# Side-chain replacements in an antibody Fv against a Sporichthya rhodanese-like protein

The surface covered by this antibody Fv, on a rhodanese-like domain-containing protein from Sporichthya, was built from helices and neighbouring loops. It presented several acidic side chains alongside polar amides and exposed leucines.

Target sequence: MTVTAVSPCLGFDLDAPVLSLSRSALLEAQARGAVVLDTRDAERFAAGHWPGSVNIALDGPFALQATLAFCGNAEIALICDPGTEVEARNQLGGLGLHRVCGVLAGGLGPLDAHRLVTGLANESARTA

Starting design: VH: QVQLQQSGADLVRPGASVKLSCTASGFTLTDHRMHWVKQRPEQGLEWIGRIYPLVGSTKYAPKFQDKATLTADTSSNTAYLQLSSLTSEDTAVYYCGRLRYRDSWGQGTTLTVSS VL: DIVMTQSQKLMSTSVGDRVSITCKASQIIILNVAWYQQKPGQSPKPLIYLISARYTGVPDRFTGSGSGTDFTLTINNVQSDDLADYFCLQRESRPKTFGAGTKLELK

Predicted complex (target, then binder):
């Protein structure tokens, strides 16, 4: 008798690391239409974020908000707090969002300050 | 081999404060949201809150906002739960844990508040 | 707060049976439902996360299912080692909330 085991989150290793992206690789992904998804808390996003990025806090109702924000073929590049990358990828994968191309290496840091946008404007990228 | 080693059982008087510890081995505490959970003998499990030591962030369930204080010492790889103004309702087993895709729990600390 | 209701506090079963433990949420949960097993004197042991994904090392006779507000842990071919308390947990919104538990015991 064949026993069919239920694989976690449809066909990928939930323990695998998320591919790290250099700043230039992130810009290239964004230029080709990937949505840059920033999973940090809203306060830190408002204090400084990657231009054109979308904020959905991982520590909030992430699954609901991601379901409302993306269709299943969206390409997504992540910005995460360090150590949260796999959880973010896994939740997206559980929602059918399998085109996560990577995560910004080391997250946002002080050396990114020259490229960040500040303030309340969370500009949802119409085409991102 | 991930382990969360919690401090031993404690017996305290009402009105006092207590600080429970949770020391991680096999992973670096800084990179993880660490959760605390209360279990009373005849009730279910209650989420107290979590700490994210990398950014110094804490979040609490509303009923524990004025009862619990979460801290961490990254140099000793240890998270702490401080409970203040103890009453008999605080008598419980307290667990620390990672509540995520790599879920792991400490062995629990029994706190008894004697009236 | 999302209330997780396990309406059956106690279920009696026999070795070899199929048992379904239910958990109803007071609000829609998209994905973040987990199931735990707890034996007396032990910490909770994770079984299922993301509704249906088994943690490494959990036997395939444990399956999770559900959507919306209704979630189920199914234990096929119950073994004596499976006699324990079972809790659901929602991790979708703060505060994280547990069901009150279902005790599984032998008839």
């Amino acid at each position: 008798m064949t026993v069919t085991a239920v694989s976690p989150c449809l066909g990928f290793d939930l323990d695998a690391p998320v591919l790290s992206l250099s700043r230039s690789a992130l810009l290239e992904a964004q230029a080709r239409g990937a949505v840059v998804l920033d999973t940090r808390d809203a306060e830190r996003f408002a204090a400084g974020h990657w231009p054109g990025s979308v904020n959905i806090a991982l520590d909030g109702p992430f699954a609901l908000q991601a379901t409302l924000a993306f269709c299943g073929n969206a390409e997504i590049a992540l910005i995460c707090d360090p150590g949260t990358e796999v959880e973010a990828r896994n939740q997206l994968g559980g929602l059918g969002l399998h085109r996560v191309c990577g995560v910004l290496a080391g997250g946002l840091g002080p050396l990114d300050a020259h490229r960040l946008v500040t303030g309340l404007a969370n500009e949802s990228a119409r085409t991102a | 081999q991930v382990q969360l080693q919690q401090s031993g059982a404690d017996l305290v008087r009402p009105g006092a404060s207590v600080k429970l510890s949770c020391t991680a081995s096999g992973f670096t505490l800084t990179d993880h949201r660490m959760h605390w959970v209360k279990q009373r003998p005849e009730q279910g499990l209650e989420w107290i809150g979590r700490i994210y030591p990398l950014v110094g962030s804490t979040k609490y369930a509303p009923k524990f906002q004025d009862k619990a204080t979460l801290t961490a010492d990254t140099s000793s790889n240890t998270a702490y739960l401080q409970l203040s103004s103890l009453t008999s309702e605080d008598t419980a087993v307290y667990y620390c844990g990672r509540l995520r895709y790599r879920d792991s729990w400490g062995q629990g600390t029994t706190l008894t508040v004697s009236s | 707060d999302i209330v997780m209701t396990q309406s059956q506090k106690l279920m009696s079963t026999s070795v070899g049976d199929r048992v379904s433990i239910t958990c109803k949420a007071s609000q829609i949960i998209i994905l973040n439902v987990a199931w735990y097993q707890q034996k007396p004197g032990q910490s909770p042991k994770p079984l299922i996360y993301l509704i249906s994904a088994r943690y490494t090392g959990v036997p395939d006779r444990f399956t999770g299912s559900g959507s919306g507000t209704d979630f189920t842990l199914t234990i096929n071919n119950v073994q004596s080692d499976d006699l324990a308390d079972y809790f659901c947990l929602q991790r979708e919104s703060r505060p994280k909330t547990f069901g009150a538990g279902t005790k599984l015991e032998l008839k």

Structures and outcomes alike were computed, and nothing was measured in a laboratory. Binder residues are marked VH or VL and numbered sequentially along each chain; all others belong to the target.

In the starting model, VH R33, VH R50 and VL R94 formed salt bridges with target D59. VH Y52 rested against D81, and VH Y101 against D15, V86 and E87. VL I30 covered A63 and L64, VL L31 met Q91, G94 and L95, and VL N32 hydrogen-bonded to Q91.

## VL S52I/T56H

With VL S52I/T56H on the binder, predicted affinity roughly matched that of the starting design. VL S52 had no stable partner, whereas the isoleucine reached target L10. The histidine lost the marginal contact of VL T56 with D15. The added hydrophobic contact brought no evident net benefit, and neither replacement was kept.

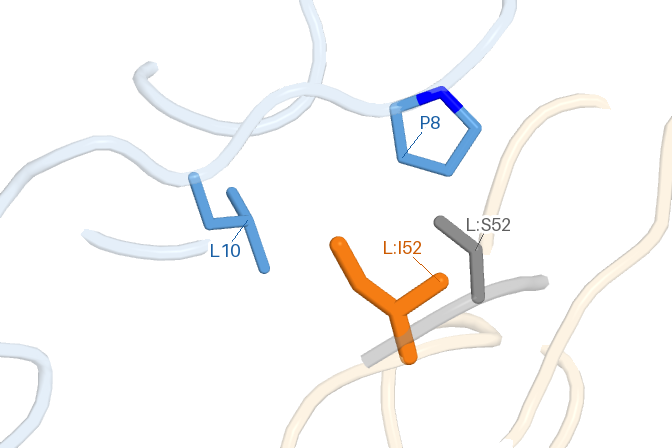
VL S52I near target P8 and L10, with the old side chain gray, the new one orange and target residues blue. The close-ups each come from a single predicted structure, whose polar contacts are dashed; the text goes by what most predictions agree on, which may be fewer bonds.

## VH Y101R and VL L50V

Once VH Y101R and VL L50V were made, the binder was predicted to grip more loosely than the starting design. The arginine stayed against V86, formed a salt bridge with D15 and made a backbone hydrogen bond to E87. The shorter valine lost the faint contacts of VL L50 with C9 and N90. Either replacement could have been responsible, and both were dropped despite the new charge pair.

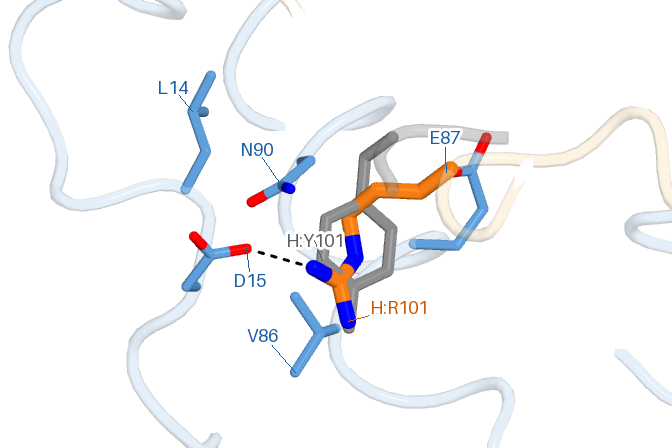
VH Y101R with target D15, V86 and E87.

## VH Y101W and VL Y49W

The affinity of the mutant carrying VH Y101W and VL Y49W was estimated to be close to that of the starting design. VH W101 covered the same residues as the tyrosine, while the framework replacement in VL traded L14 for E87 and N90. The larger rings apparently fitted without adding much, so the starting design remained the best so far.

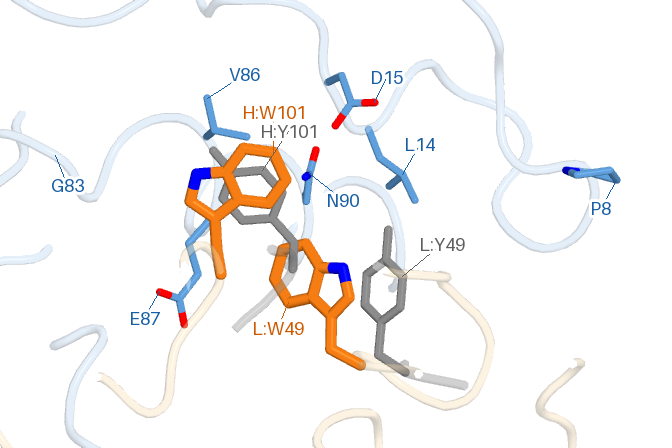
VH Y101W and VL Y49W with target L14, D15, V86, E87 and N90.

## VL I30W/N32R

Judged against the starting design, VL I30W/N32R conferred greatly diminished predicted binding and was discarded. The mutant could not be placed reliably on the target, leaving its contacts unknown. Both new side chains were much larger, and may have disrupted the original fit against A63 and L64 or the hydrogen bond to Q91.

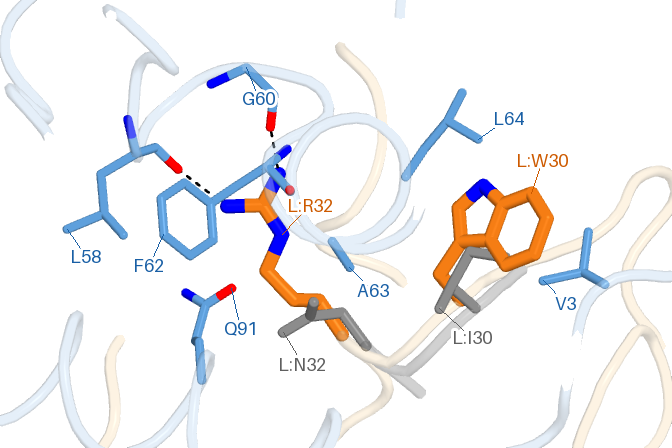
VL I30W/N32R with target A63, L64 and Q91.

## VL L31T/R54F

Once VL L31T/R54F was introduced, the modelled interaction was weaker than in the starting design. Threonine retained L95 but gave up the leucine's contacts with Q91 and G94, and neighbouring VL N32 lost its hydrogen bond. VL position 54 merely exchanged a glancing contact with A5 for one with L14. Loss of the leucine's hydrophobic bulk seemed the likelier cause, although it was not tested alone. The pair was set aside.

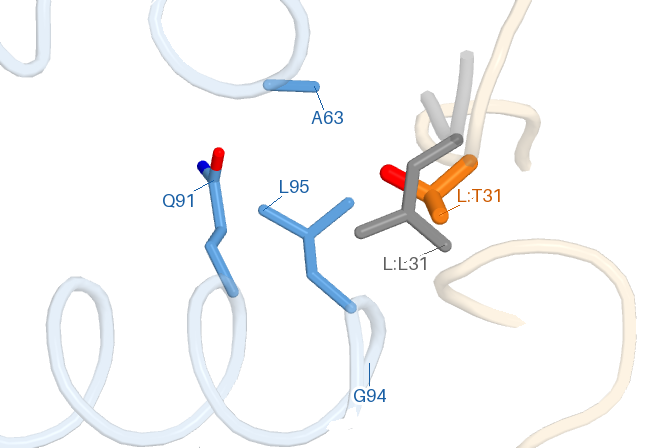
VL L31T with target Q91, G94 and L95.

## VH Y101N and VL R94P

The mutant combining VH Y101N and VL R94P was predicted to bind more tightly than the starting design. Asparagine kept only E87 among the tyrosine's partners. Proline lay against G60, in place of the arginine's salt bridge to D59 and hydrogen bond to its backbone. The binder also shifted, and VH V55 met R44. A compact, rigid proline may have suited this target loop, but the gain could not be assigned to either replacement. Together they gave the best design so far.

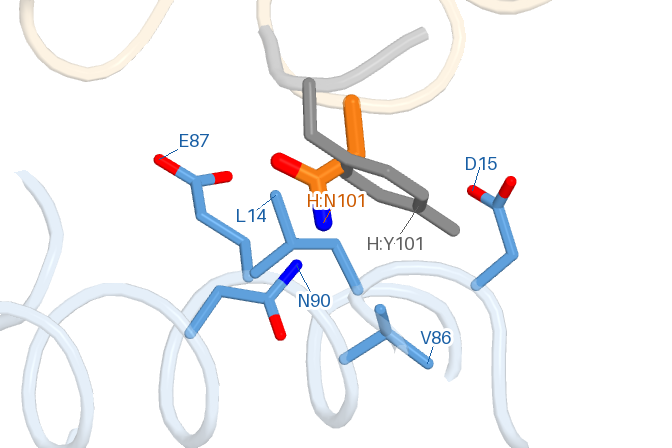
VH Y101N with target D15, V86 and E87.

## VL I51N/E92I

With VL I51N/E92I added, predicted affinity fell far below that of the best design so far. No dependable binding arrangement emerged. Beforehand, VL I51 had no persistent target contact and VL E92 only grazed G60, P61 and A63, so direct contacts did not explain so large a loss. Neither replacement was retained.

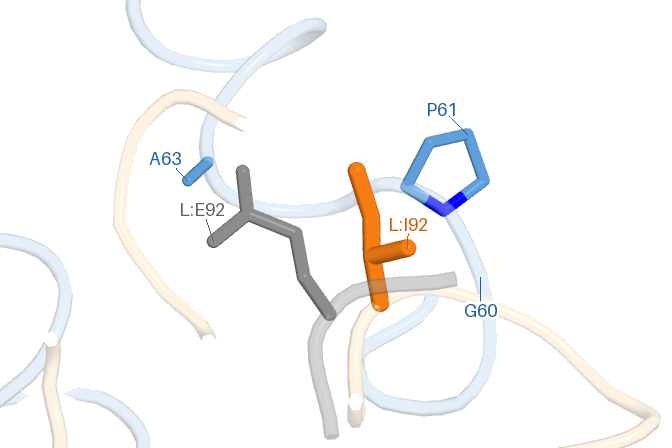
VL E92I with target G60, P61 and A63.

## VH L54G and VL I30V

After VH L54G and VL I30V, the binder was expected to hold the target about as tightly as the best design so far. Glycine removed the leucine's contact with P82, and valine kept L64 but lost A63. VH N101 also ceased to rest on E87. These contacts appeared dispensable in this setting, but the mutant offered no advantage and was not carried forward.

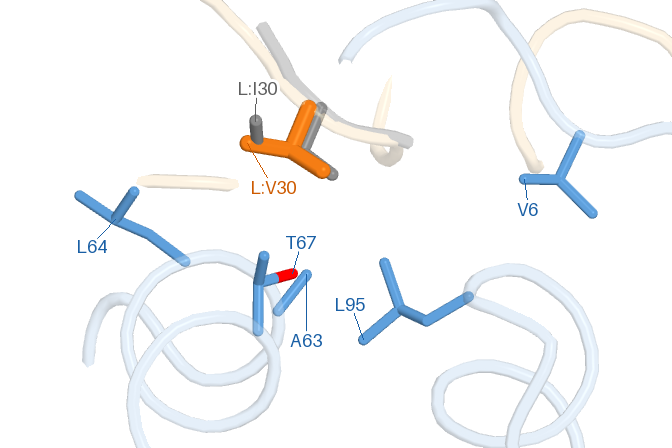
VL I30V with target A63 and L64.

## VH R100D

The affinity of the VH R100D mutant was estimated to be higher than that of the best design so far. The arginine had lain against E87 and formed a salt bridge with it, whereas the aspartate had no stable partner. Next to it, VH N101 left E87 and hydrogen-bonded to D15. This single replacement accounted for the gain and was kept. The contacts did not readily explain why removing a salt bridge helped, although the shorter side chain may have let the loop settle differently.

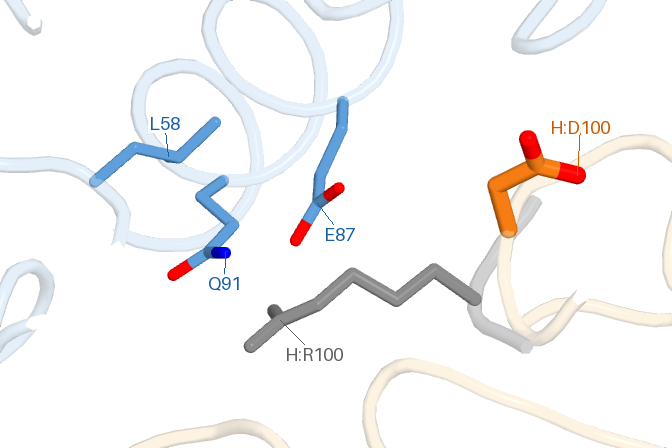
VH R100D with target L58, E87 and Q91.

## VL I30V/R91G

Relative to the best design so far, VL I30V/R91G diminished computed binding. Valine preserved the contacts with A63 and L64, and VL position 91 had no lasting target contact before or after. However, VH D100 now sat near the like-charged E87, and VH N101 lost its bond to D15. Since valine had been tolerated in an earlier pairing, an indirect effect of the glycine seemed plausible. Both replacements were dropped.

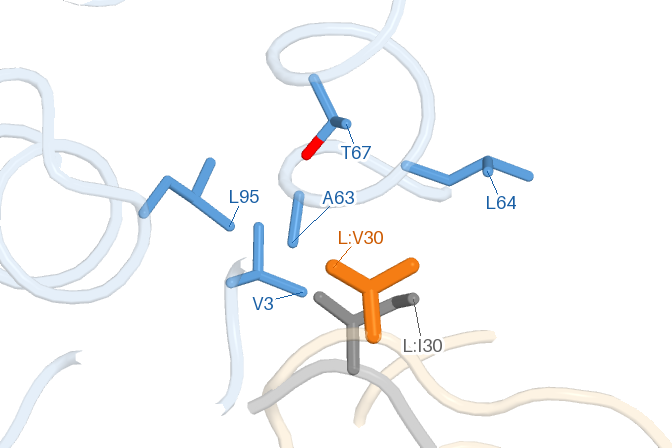
VL I30V with target A63, L64, T67 and L95.

## VH H32S/R33Y

Once VH H32S/R33Y was made, the predicted interaction was strengthened over the best design so far. Serine lost the histidine's slight contact with G83. Tyrosine exchanged the arginine's salt bridge to D59 for packing against D59 and T84 and a hydrogen bond to D81. VH D100 and VH N101 both settled against E87, the latter making a backbone hydrogen bond there while releasing D15. A ring tipped with a hydroxyl plausibly bridged the two acidic loops well, although its contribution was not isolated. Both replacements were carried forward.

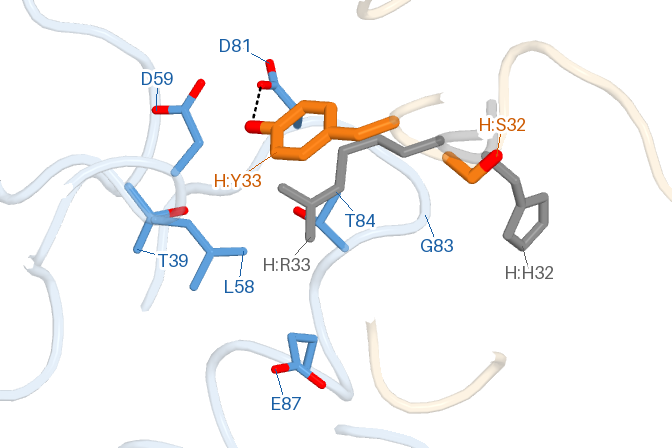
VH H32S/R33Y with target D59, D81, G83 and T84.

## VL L50N

VL L50N was predicted to bind more loosely than the best design so far and was not kept. The leucine had packed against N90, whereas asparagine only brushed V6, N90 and Q91. A new hydrogen bond from VL T56 to D15 did not compensate. The position apparently benefited from a nonpolar side chain of leucine's shape, even opposite a polar residue.

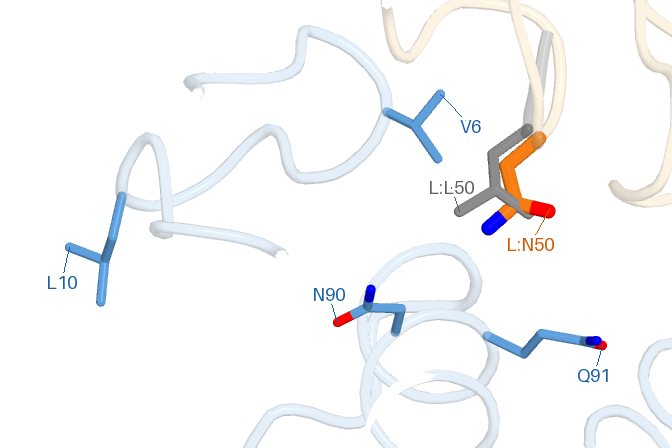
VL L50N with target V6, N90 and Q91.

## VH L54M and VL E92I

With VH L54M and VL E92I on the binder, computed affinity decreased relative to the best design so far. Methionine maintained the contact with P82. Isoleucine pressed against P61, where the glutamate had only skimmed G60 through A63, and VL P94 lost its contact with G60. The branched side chain may have disturbed the fit against this loop, consistent with the earlier loss involving VL E92I, although it was never tested alone. The pair was discarded.

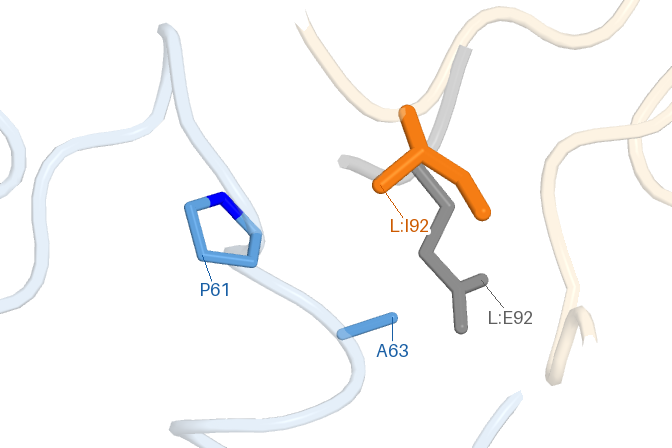
VL E92I with target P61 and A63.

## VH V55M and VL L50S

After VH V55M and VL L50S, the binder was expected to grip more loosely than the best design so far. Methionine still met R44, but serine lost the leucine's hold on N90. The binder shifted, breaking the hydrogen bonds from VH Y33 to D81 and from VH R102 to the G83 backbone, and separating VL L31 from Q91. VH D100 lay near the negative charge of E87, and new contacts with L14 did not offset these changes. Loss of VL L50 was the likelier cause, given the asparagine result. Neither replacement was kept.

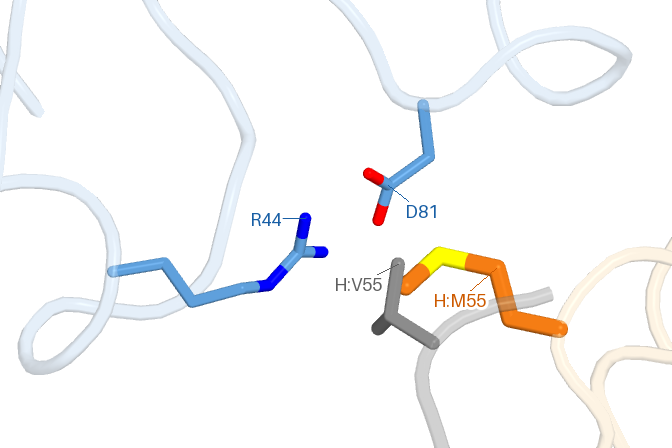
VH V55M with target R44 and D81.

## The resulting design: VH H32S/R33Y/R100D/Y101N and VL R94P

The best design overall carried VH H32S/R33Y/R100D/Y101N and VL R94P. It was predicted to bind far better than the starting design, with a confidently modelled interface.

Final design: VH: QVQLQQSGADLVRPGASVKLSCTASGFTLTDSYMHWVKQRPEQGLEWIGRIYPLVGSTKYAPKFQDKATLTADTSSNTAYLQLSSLTSEDTAVYYCGRLDNRDSWGQGTTLTVSS VL: DIVMTQSQKLMSTSVGDRVSITCKASQIIILNVAWYQQKPGQSPKPLIYLISARYTGVPDRFTGSGSGTDFTLTINNVQSDDLADYFCLQRESPPKTFGAGTKLELK

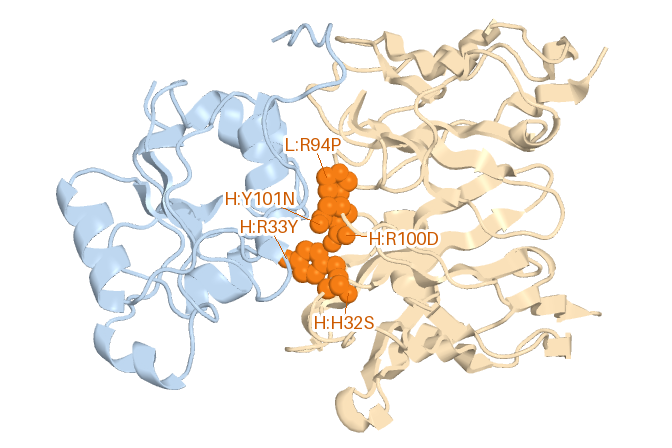
The whole final complex, with the target pale blue, the binder pale orange and side chains that differ from the start as orange spheres.

At the target's acidic loops, the predictions favored a mixture of charge and shape. VH R50 and VH K59 supplied salt bridges to D59, tyrosines at VH 33 and 52 provided packing and hydrogen bonds around D81 and P82, and VL P94 lay against G60. Near E87, they favored the short, polar VH D100 and VH N101, with VH R102 bonding to the G83 backbone. An arginine opposite an acidic residue was therefore no guarantee of better predicted binding.

Along the helices, the predictions favored aliphatic side chains: isoleucine or perhaps valine at VL 30 against L64, leucine at VL 31 against Q91, G94 and L95, and leucine at VL 50 against N90. VL N32 and VL Y49 added hydrogen bonds to Q91 and N90, respectively. The clearest change to avoid was a smaller or more polar residue at VL 50. On the evidence of paired replacements only, the predictions also disfavored added bulk at VL 30 and 32, threonine at VL 31, glycine at VL 91 and isoleucine at VL 92.